# A nanobody at the surface of Nlp

The starting design was a 125-residue nanobody set against Nlp, a putative transcriptional regulator from Gammaproteobacteria. All structures and changes in binding described here came from calculation, not experiment.

Target: MADLDWHNAKIIAELRMKAQKSLRQLSEENELSPNTLAQALQRPYPKAERIIAAAIGVSPQTIWPSRYNTDGSTSRRKGKRSIAKSNPDYIAIEYKGGKK

Starting nanobody: QVQLVESGGGSVQAGGSLRLSCAASGSIDTILTMGWFRQAPGKEREGVAALNTVFDRTYYANSVKGRFTVSLDNAKNTVYLQMNSLKPEDTALYYCAAATIVRRSRFLESTVKYWGQGTQVTVSA

This is the structural model for those sequences.
Amino acid sequence: MADLDWHNAKIIAELRMKAQKSLRQLSEENELSPNTLAQALQRPYPKAERIIAAAIGVSPQTIWPSRYNTDGSTSRRKGKRSIAKSNPDYIAIEYKGGKK
Amino acid sequence: QVQLVESGGGSVQAGGSLRLSCAASGSIDTILTMGWFRQAPGKEREGVAALNTVFDRTYYANSVKGRFTVSLDNAKNTVYLQMNSLKPEDTALYYCAAATIVRRSRFLESTVKYWGQGTQVTVSA
């Protein structure tokens, strides 16, 4: 399963070939910190995986088959990094009304 | 490839309501933004409402805020536009639109990759 995941170098190369962007550039275009999308190379990060995969023109499970069930739903996380401290409302959703 | 099929258009008197539907099929995993544009006769097509499916953000044109609501049913891959308190000025051909990128909170026509065929909404006085 993990053997079928694209190597990180392939992901970076495909992004350059298909979208003419680095992961840093793609992160900034999505109003994320420059290193945010690169975290998907390290561990499961479904939102970042969708952004990278869409820029390349494939589904996230094409790039990371090990992270998804056969029906396309996400599988359990690669390793334990979900820190559920006493702050369960950590997810921040930002909406700027379409103006900078 | 992605196909978008709209339904729910029709004629209604001012003050009435309609719900538009747009079912997506094909390579839908690559769709990051879905929304609605409209074009009245003799006017340029304008954005109406949109949903950013990655960050769950919505956008509405000022002319429809408080009257229109965009929503998504992930199980059916269908985006809806609930249109309440309709006015004659809402008369237009309504298009479902989808994009494979997420650049800003607004849904710009220049970023649209897939269009539906359009469904007519007519609001009589």

Residues are numbered sequentially along each chain, without an antibody numbering scheme. All three binding loops reached the target. In CDR1, Leu32 lay against the target's helical Arg50, Ile51 and Ala54. In CDR2, Thr53 hydrogen-bonded to target Arg50, while Val54 rested on target Lys47 and Ile51. CDR3 held target Asn30 through Val102, and its Ser105 reached the target's C-terminal tail.

Each variant was compared with the parent, the best design up to that point, and its edits were carried forward only if it became the new parent.

## The CDR3 loop

The first variant changed threonine 100 to glutamate, arginine 103 to lysine and serine 105 to glycine. Predicted binding was reduced, and the variant could not be placed reliably on the target. Thr100 and Arg103 had only grazed the surface, but Ser105 had rested on target Tyr95 and hydrogen-bonded to the backbone of target Gly98. Losing its hydroxyl and loosening the loop with glycine may have contributed.

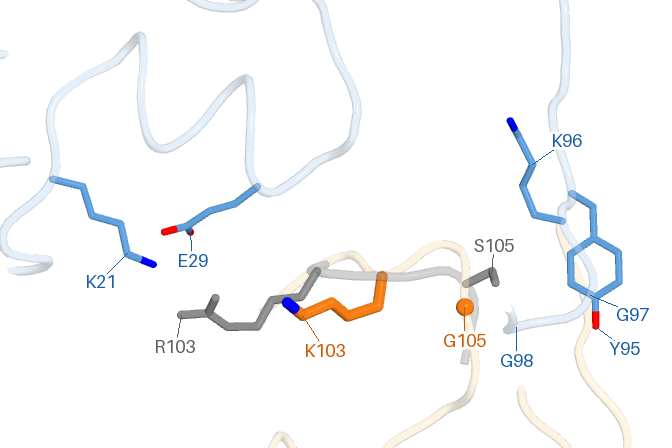
Serine 105 to glycine and arginine 103 to lysine, overlaid on the parent's pose, with old side chains gray, new ones orange and target residues, including Glu29, Tyr95 and Gly98, blue. Throughout, dashed lines are the polar contacts of just the one model drawn; only those that persist from model to model count as bonds in the text.

With arginine 104 changed to lysine and phenylalanine 107 to tryptophan, computed binding went up, and this variant became the parent. Arg104 had made no lasting contact, whereas Lys104 hydrogen-bonded through its backbone to target Glu31. The nanobody shifted, bringing Ile101 against target Glu29 and Asn30. Position 107 had no stable contact before or after, so the gain may reflect a reseated loop, though neither edit can be credited alone.

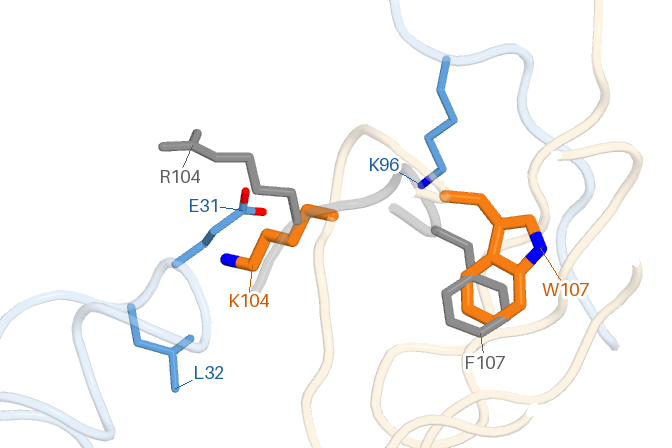
Arginine 104 to lysine and phenylalanine 107 to tryptophan, with target Glu31, Leu32 and Lys96.

## The loops against the target's helices

Leucine 32 to valine, paired with isoleucine 101 to phenylalanine, was strongly disfavored by the calculation. No dependable pose emerged. The binder's Leu32 had covered target Arg50, Ile51 and Ala54, which a shorter valine might not reach. A rigid aromatic ring might also fit poorly where Ile101 had met target Glu29 and Asn30.

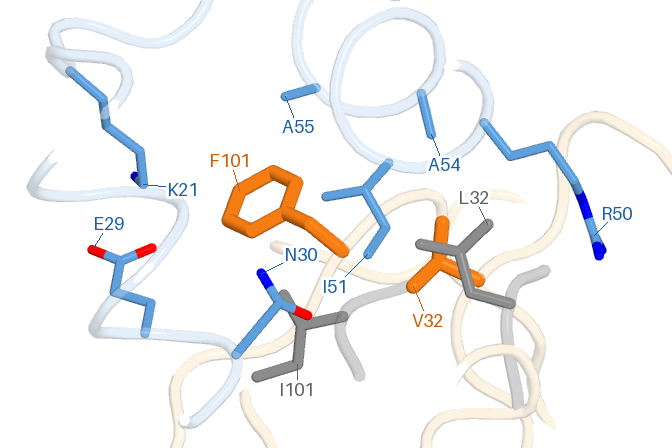
Leucine 32 to valine and isoleucine 101 to phenylalanine, with target Glu29, Asn30, Arg50, Ile51 and Ala54.

Changing threonine 58 to glutamine and valine 102 to tyrosine made predicted affinity fall sharply and left the binding position uncertain. Thr58 had no consistent contact, while Val102 had both nestled against target Asn30 and bonded to it through the backbone. The tyrosine is the likelier cause, since its bulk could push that backbone out of reach.

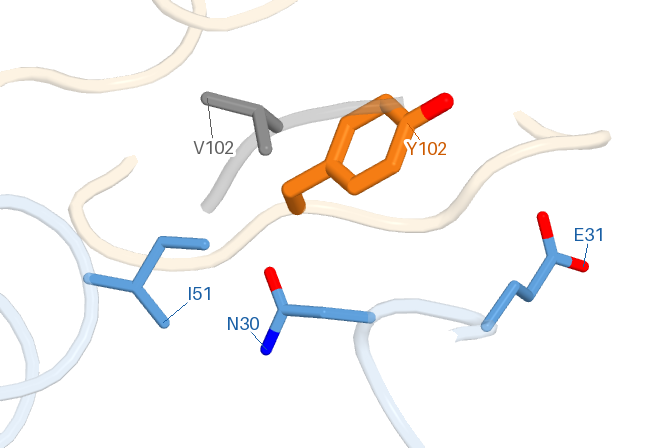
Valine 102 to tyrosine, with target Asn30, Glu31 and Ile51.

Next came threonine 53 to serine and threonine 100 to asparagine. Predicted affinity rose, giving a new parent. Ser53 kept the backbone and side-chain hydrogen bonds to target Arg50, so threonine's methyl group appeared dispensable. Asn100 only brushed target Ala54 and Ala55. The clearest difference lay elsewhere: as the pose adjusted, Ser105 gained a hydrogen bond to target Glu31, which may account for the improvement.

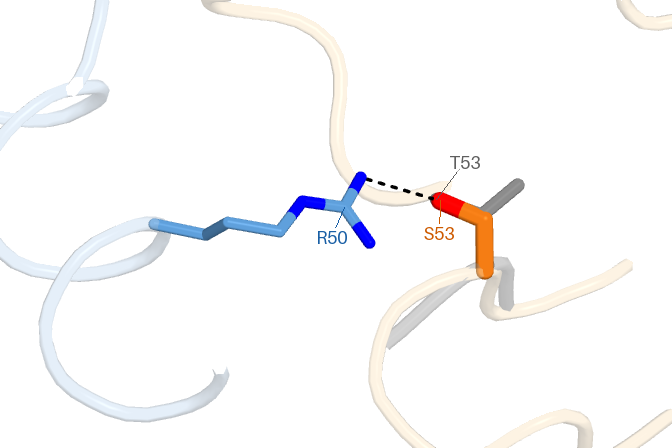
Threonine 53 to serine, with target Arg50.

When serine 105 became threonine and threonine 111 became arginine, computed binding went down. In the shifted pose, Thr105 lost the hydrogen bond to target Glu31 and scarcely met it. Arg111 came near target Glu29 but formed no salt bridge. Lys104 gained some packing against Glu31, apparently too little to compensate.

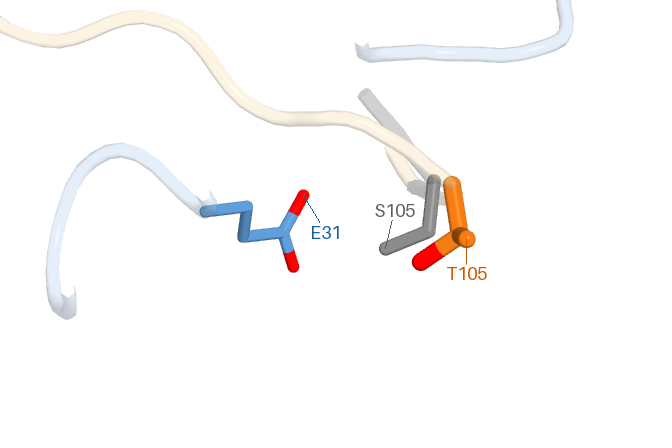
Serine 105 to threonine, with target Glu31.

The calculation heavily disfavored leucine 32 to methionine combined with serine 53 to tyrosine, and found no convincing pose. Both original residues had touched target Arg50. Methionine is more flexible than leucine and tyrosine far larger than serine, so either could have disturbed the fit along this helix.

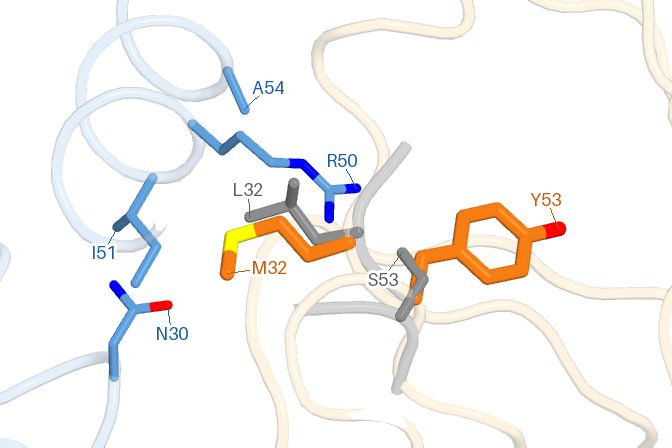
Leucine 32 to methionine and serine 53 to tyrosine, with target Arg50, Ile51 and Ala54.

For isoleucine 101 to histidine with valine 102 to leucine, predicted binding was greatly reduced, again without a trustworthy pose. The original pair had lain against target Asn30. Both branch close to the backbone, which favors an extended chain, and replacing them may have changed the shape that presented the backbone of position 102 to the target.

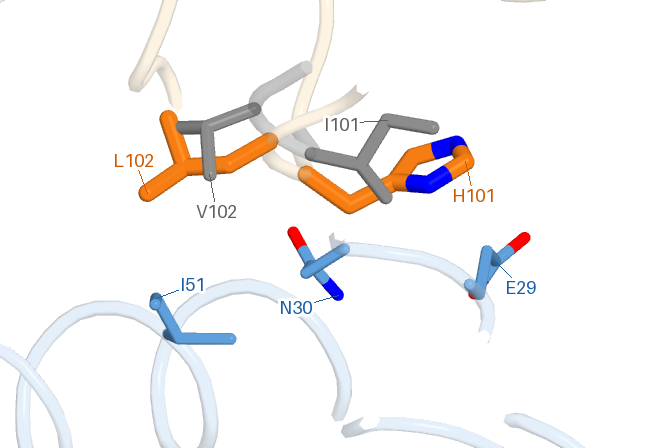
Valine 102 to leucine and isoleucine 101 to histidine, with target Glu29, Asn30 and Ile51.

## Target Glu29 to Glu31 and the neighboring helix

Another variant combined arginine 57 to serine, serine 105 to threonine and threonine 111 to arginine. Predicted affinity rose substantially, and it took over as the parent. Thr105 now bonded to target Glu31 through both backbone and side chain, and Arg111 formed a salt bridge with target Glu29. As the nanobody moved, Arg103 bonded to the backbone of Glu29, Lys104 settled against Glu31 and Val102 reached target Ile51. In exchange, the binder's Asp29 left target Ser59, and its Leu32 left target Arg50.

The edits at 105 and 111 had been disfavored on the same parent, so arginine 57 to serine made the difference in this combination. Position 57 had no persistent target contact in either form, and the contacts do not explain its effect.

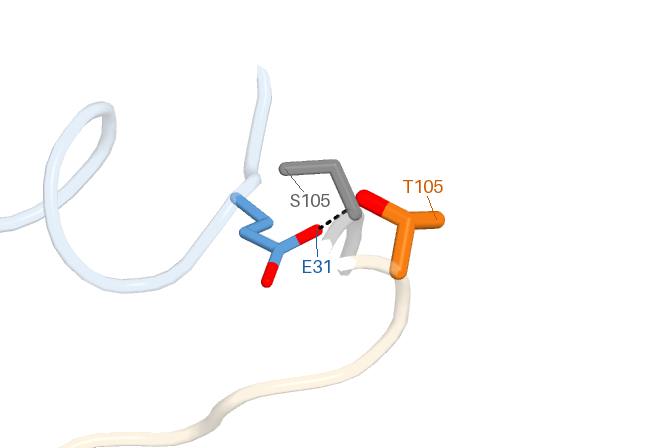
Serine 105 to threonine, with target Glu31.

Isoleucine 28 to leucine and leucine 32 to glycine together sent computed binding far down, with no credible pose remaining. Ile28 had made no regular contact, but the binder's Leu32 had covered target Ile51 and Ala54. Glycine has no side chain to offer, so this hydrophobic patch was probably left uncovered.

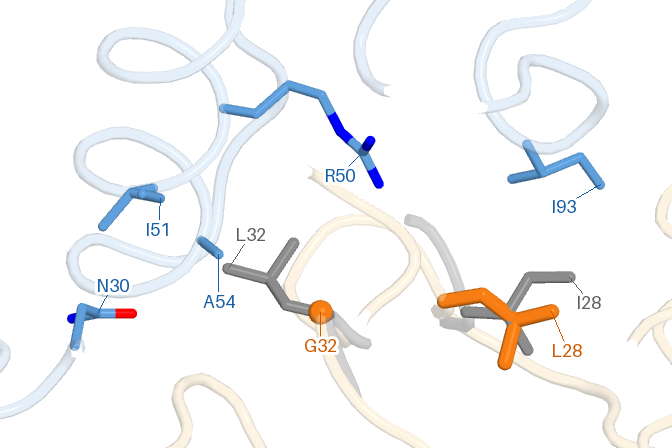
Leucine 32 to glycine and isoleucine 28 to leucine, with target Arg50, Ile51 and Ala54.

Replacing leucine 32 with tryptophan, isoleucine 101 with leucine and threonine 105 with proline also greatly reduced predicted binding. The pose was unresolved. Tryptophan may have crowded target Ile51 and Ala54, and leucine may have met target Asn30 differently. Proline has neither the backbone NH nor the hydroxyl that Thr105 could donate to target Glu31.

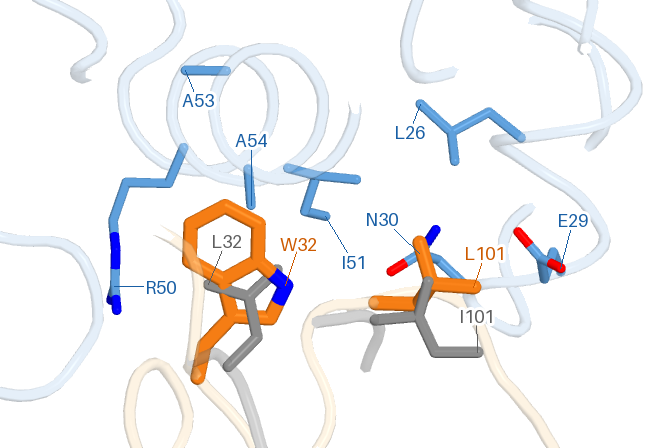
Leucine 32 to tryptophan and isoleucine 101 to leucine, with target Asn30, Ile51 and Ala54.

## CDR2 beside target Arg50

With serine 53 and phenylalanine 55 both changed to tryptophan, predicted affinity fell steeply. Trp53 kept the backbone bond to target Arg50 but lost the side-chain bond. Trp55 stayed on target Lys47 and traded target Leu32 for Ile51. The larger rings seem to have displaced the nanobody: Thr30 left target Ala54, Val54 left target Ile51, and the salt bridge from Arg111 to target Glu29 broke.

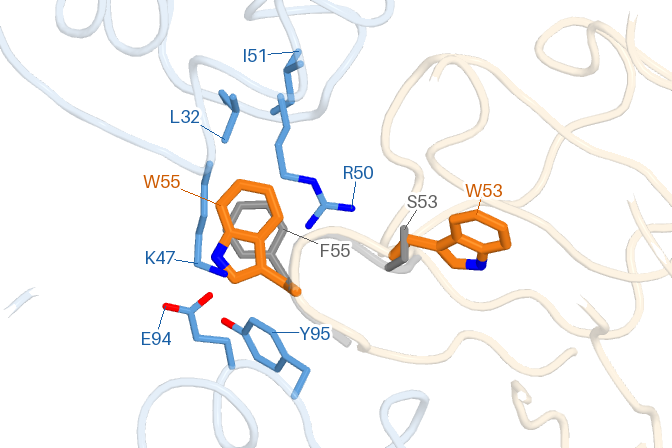
Phenylalanine 55 to tryptophan and serine 53 to tryptophan, with target Leu32, Lys47, Arg50 and Ile51.

Serine 53 to lysine, isoleucine 101 to tyrosine and lysine 104 to glutamine were, as a set, strongly disfavored by the calculation. Lys53 held target Arg50 only through its backbone, and Tyr101 hardly met target Asn30. Gln104 kept its own backbone bond to target Glu31 but lost lysine's other contacts there. Backbone bonds from Val54 to target Lys47 and from Thr105 to Glu31 also disappeared, so the losses spanned the interface.

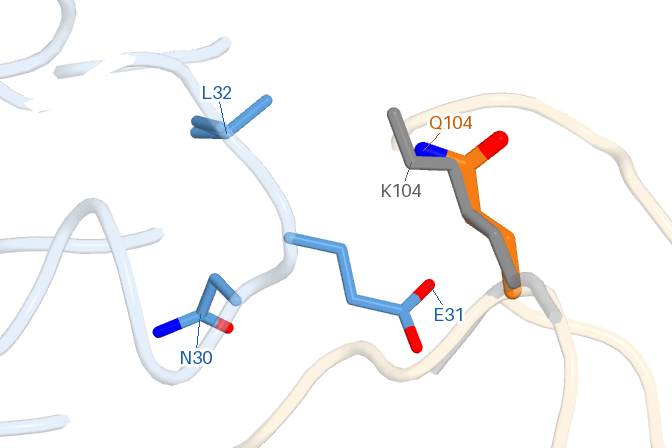
Lysine 104 to glutamine, with target Asn30, Glu31 and Leu32.

Computed binding went down markedly for serine 53 to tryptophan with valine 102 to isoleucine. Ile102 reproduced valine's contacts with target Asn30 and Ile51, which points toward the tryptophan as the cause. It again lacked the side-chain bond to target Arg50, and in the altered pose Thr30 left target Ala54 and Val54 lost its backbone bond to target Lys47.

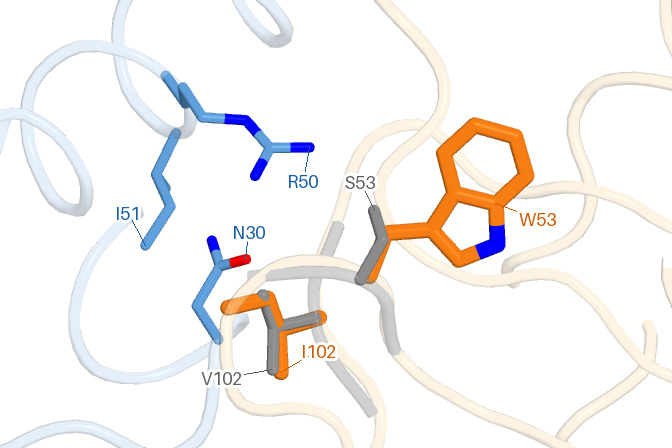
Valine 102 to isoleucine and serine 53 to tryptophan, with target Asn30, Arg50 and Ile51.

## The acidic patch and the CDR1 edge

Aspartate 29 to asparagine came paired with lysine 104 to aspartate, and predicted binding was much reduced. Asn29 picked up contact with target Ser59, but Asp104 put a negative charge beside target Glu31, where lysine had packed and hydrogen-bonded. Repulsion plausibly drove the shift that followed. Ile101 came away from target Asn30, and new packing on target Arg50 and Ile51 did not make up for the losses.

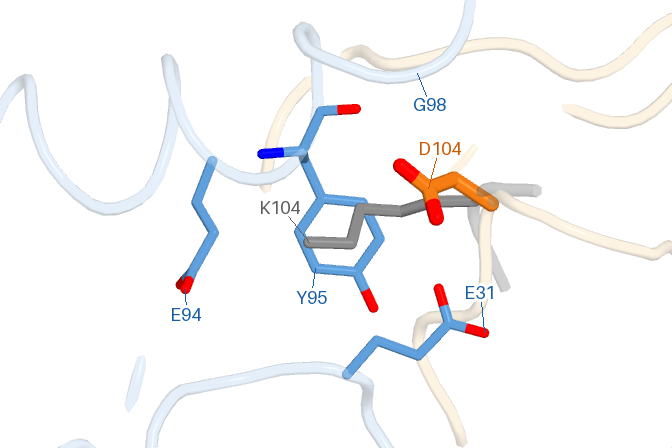
Lysine 104 to aspartate, with target Glu31, Glu94 and Tyr95.

Predicted affinity fell a long way with serine 53 to arginine, valine 102 to serine and arginine 103 to asparagine. Arg53 replaced the side-chain bond to target Arg50 with a nearby like charge. Ser102 kept the backbone bond to target Asn30 but no longer packed against it or target Ile51. Asn103 lost arginine's salt bridge to target Glu31 and its bond to the backbone of target Glu29. Any of these could have mattered.

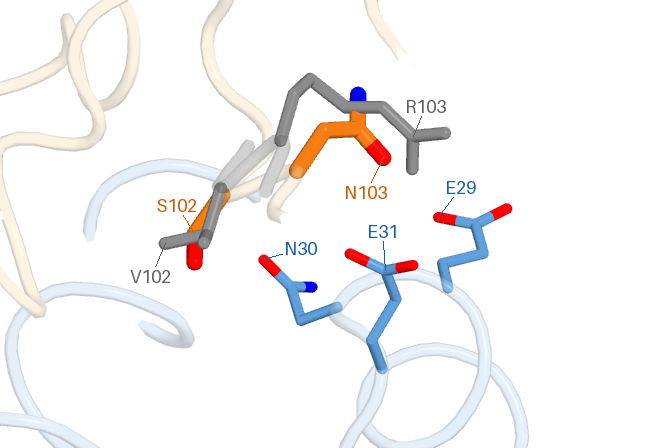
Valine 102 to serine and arginine 103 to asparagine, with target Glu29, Asn30 and Glu31.

Aspartate 29 to tyrosine, phenylalanine 55 to isoleucine and lysine 104 to arginine lowered computed binding considerably. Tyr29 found new contact with target Val58 and Ser59, but Ile55 left target Leu32 and only skimmed target Lys47. Arg104 retained just its backbone bond to target Glu31, and Thr105 lost its own as the pose moved. Positive charge at 104 was apparently not enough to preserve the arrangement.

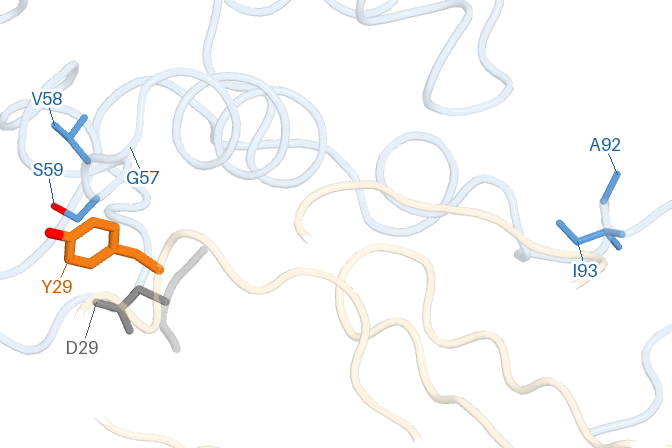
Aspartate 29 to tyrosine, with target Gly57, Val58 and Ser59.

Threonine 30 to isoleucine with isoleucine 101 to threonine was disfavored by a wide margin in the calculation. Ile30 stayed on target Ala54 while exchanging target Gly57 for Val58, and Thr101 still lay against target Asn30. The nanobody moved and gained contacts with Ile91, Ile93 and Lys96 in the target's tail. These changes offer no clear reason for so large a drop.

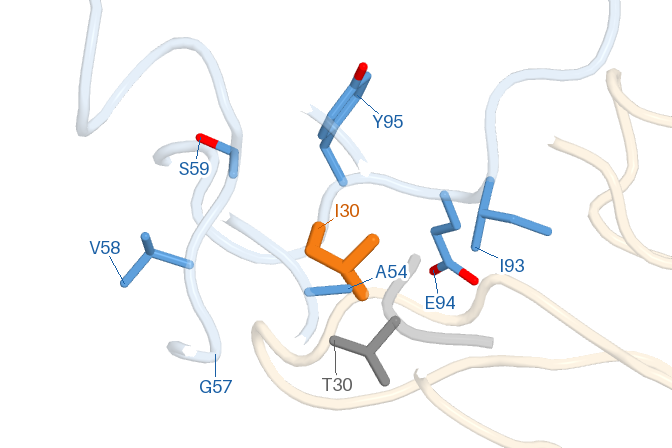
Threonine 30 to isoleucine, with target Ala54, Gly57, Val58 and Ile93.

## The complex as a whole

The best design was the parent formed when arginine 57 became serine. It carried Ser53, Ser57, Asn100, Lys104, Thr105, Trp107 and Arg111 in place of the starting residues. Its predicted binding was far better than the starting design's, and its interface was modelled with confidence.

Final nanobody: QVQLVESGGGSVQAGGSLRLSCAASGSIDTILTMGWFRQAPGKEREGVAALNSVFDSTYYANSVKGRFTVSLDNAKNTVYLQMNSLKPEDTALYYCAAANIVRKTRWLESRVKYWGQGTQVTVSA

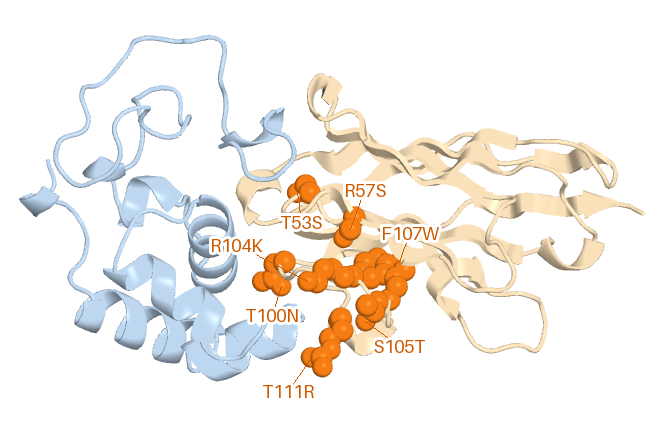
The final complex, with the target pale blue, the nanobody pale orange and the side chains that differ from the start as orange spheres.

On the target's acidic side, the predictions favor positive charges and hydrogen-bond donors: binder Arg103, Lys104 and Thr105 around Glu31, and Arg111 opposite Glu29. The pairing of Thr105 and Arg111 was favored only once serine had replaced arginine at 57.

Across target Asn30, Ile51 and Ala54, they favor medium-sized aliphatic side chains, namely the binder's Leu32, Ile101 and Val102, with Thr30 at the edge. In CDR2, they favor a small hydroxyl residue at 53 for target Arg50, valine at 54 against target Lys47 and Ile51, and phenylalanine at 55 against target Leu32 and Lys47.

They argue against bulky or positive side chains at binder position 53, negative charge at 104, proline at 105, and shrinking or enlarging the leucine at 32. Because edits always came in groups, these preferences are inferences, firmest where several variants agreed.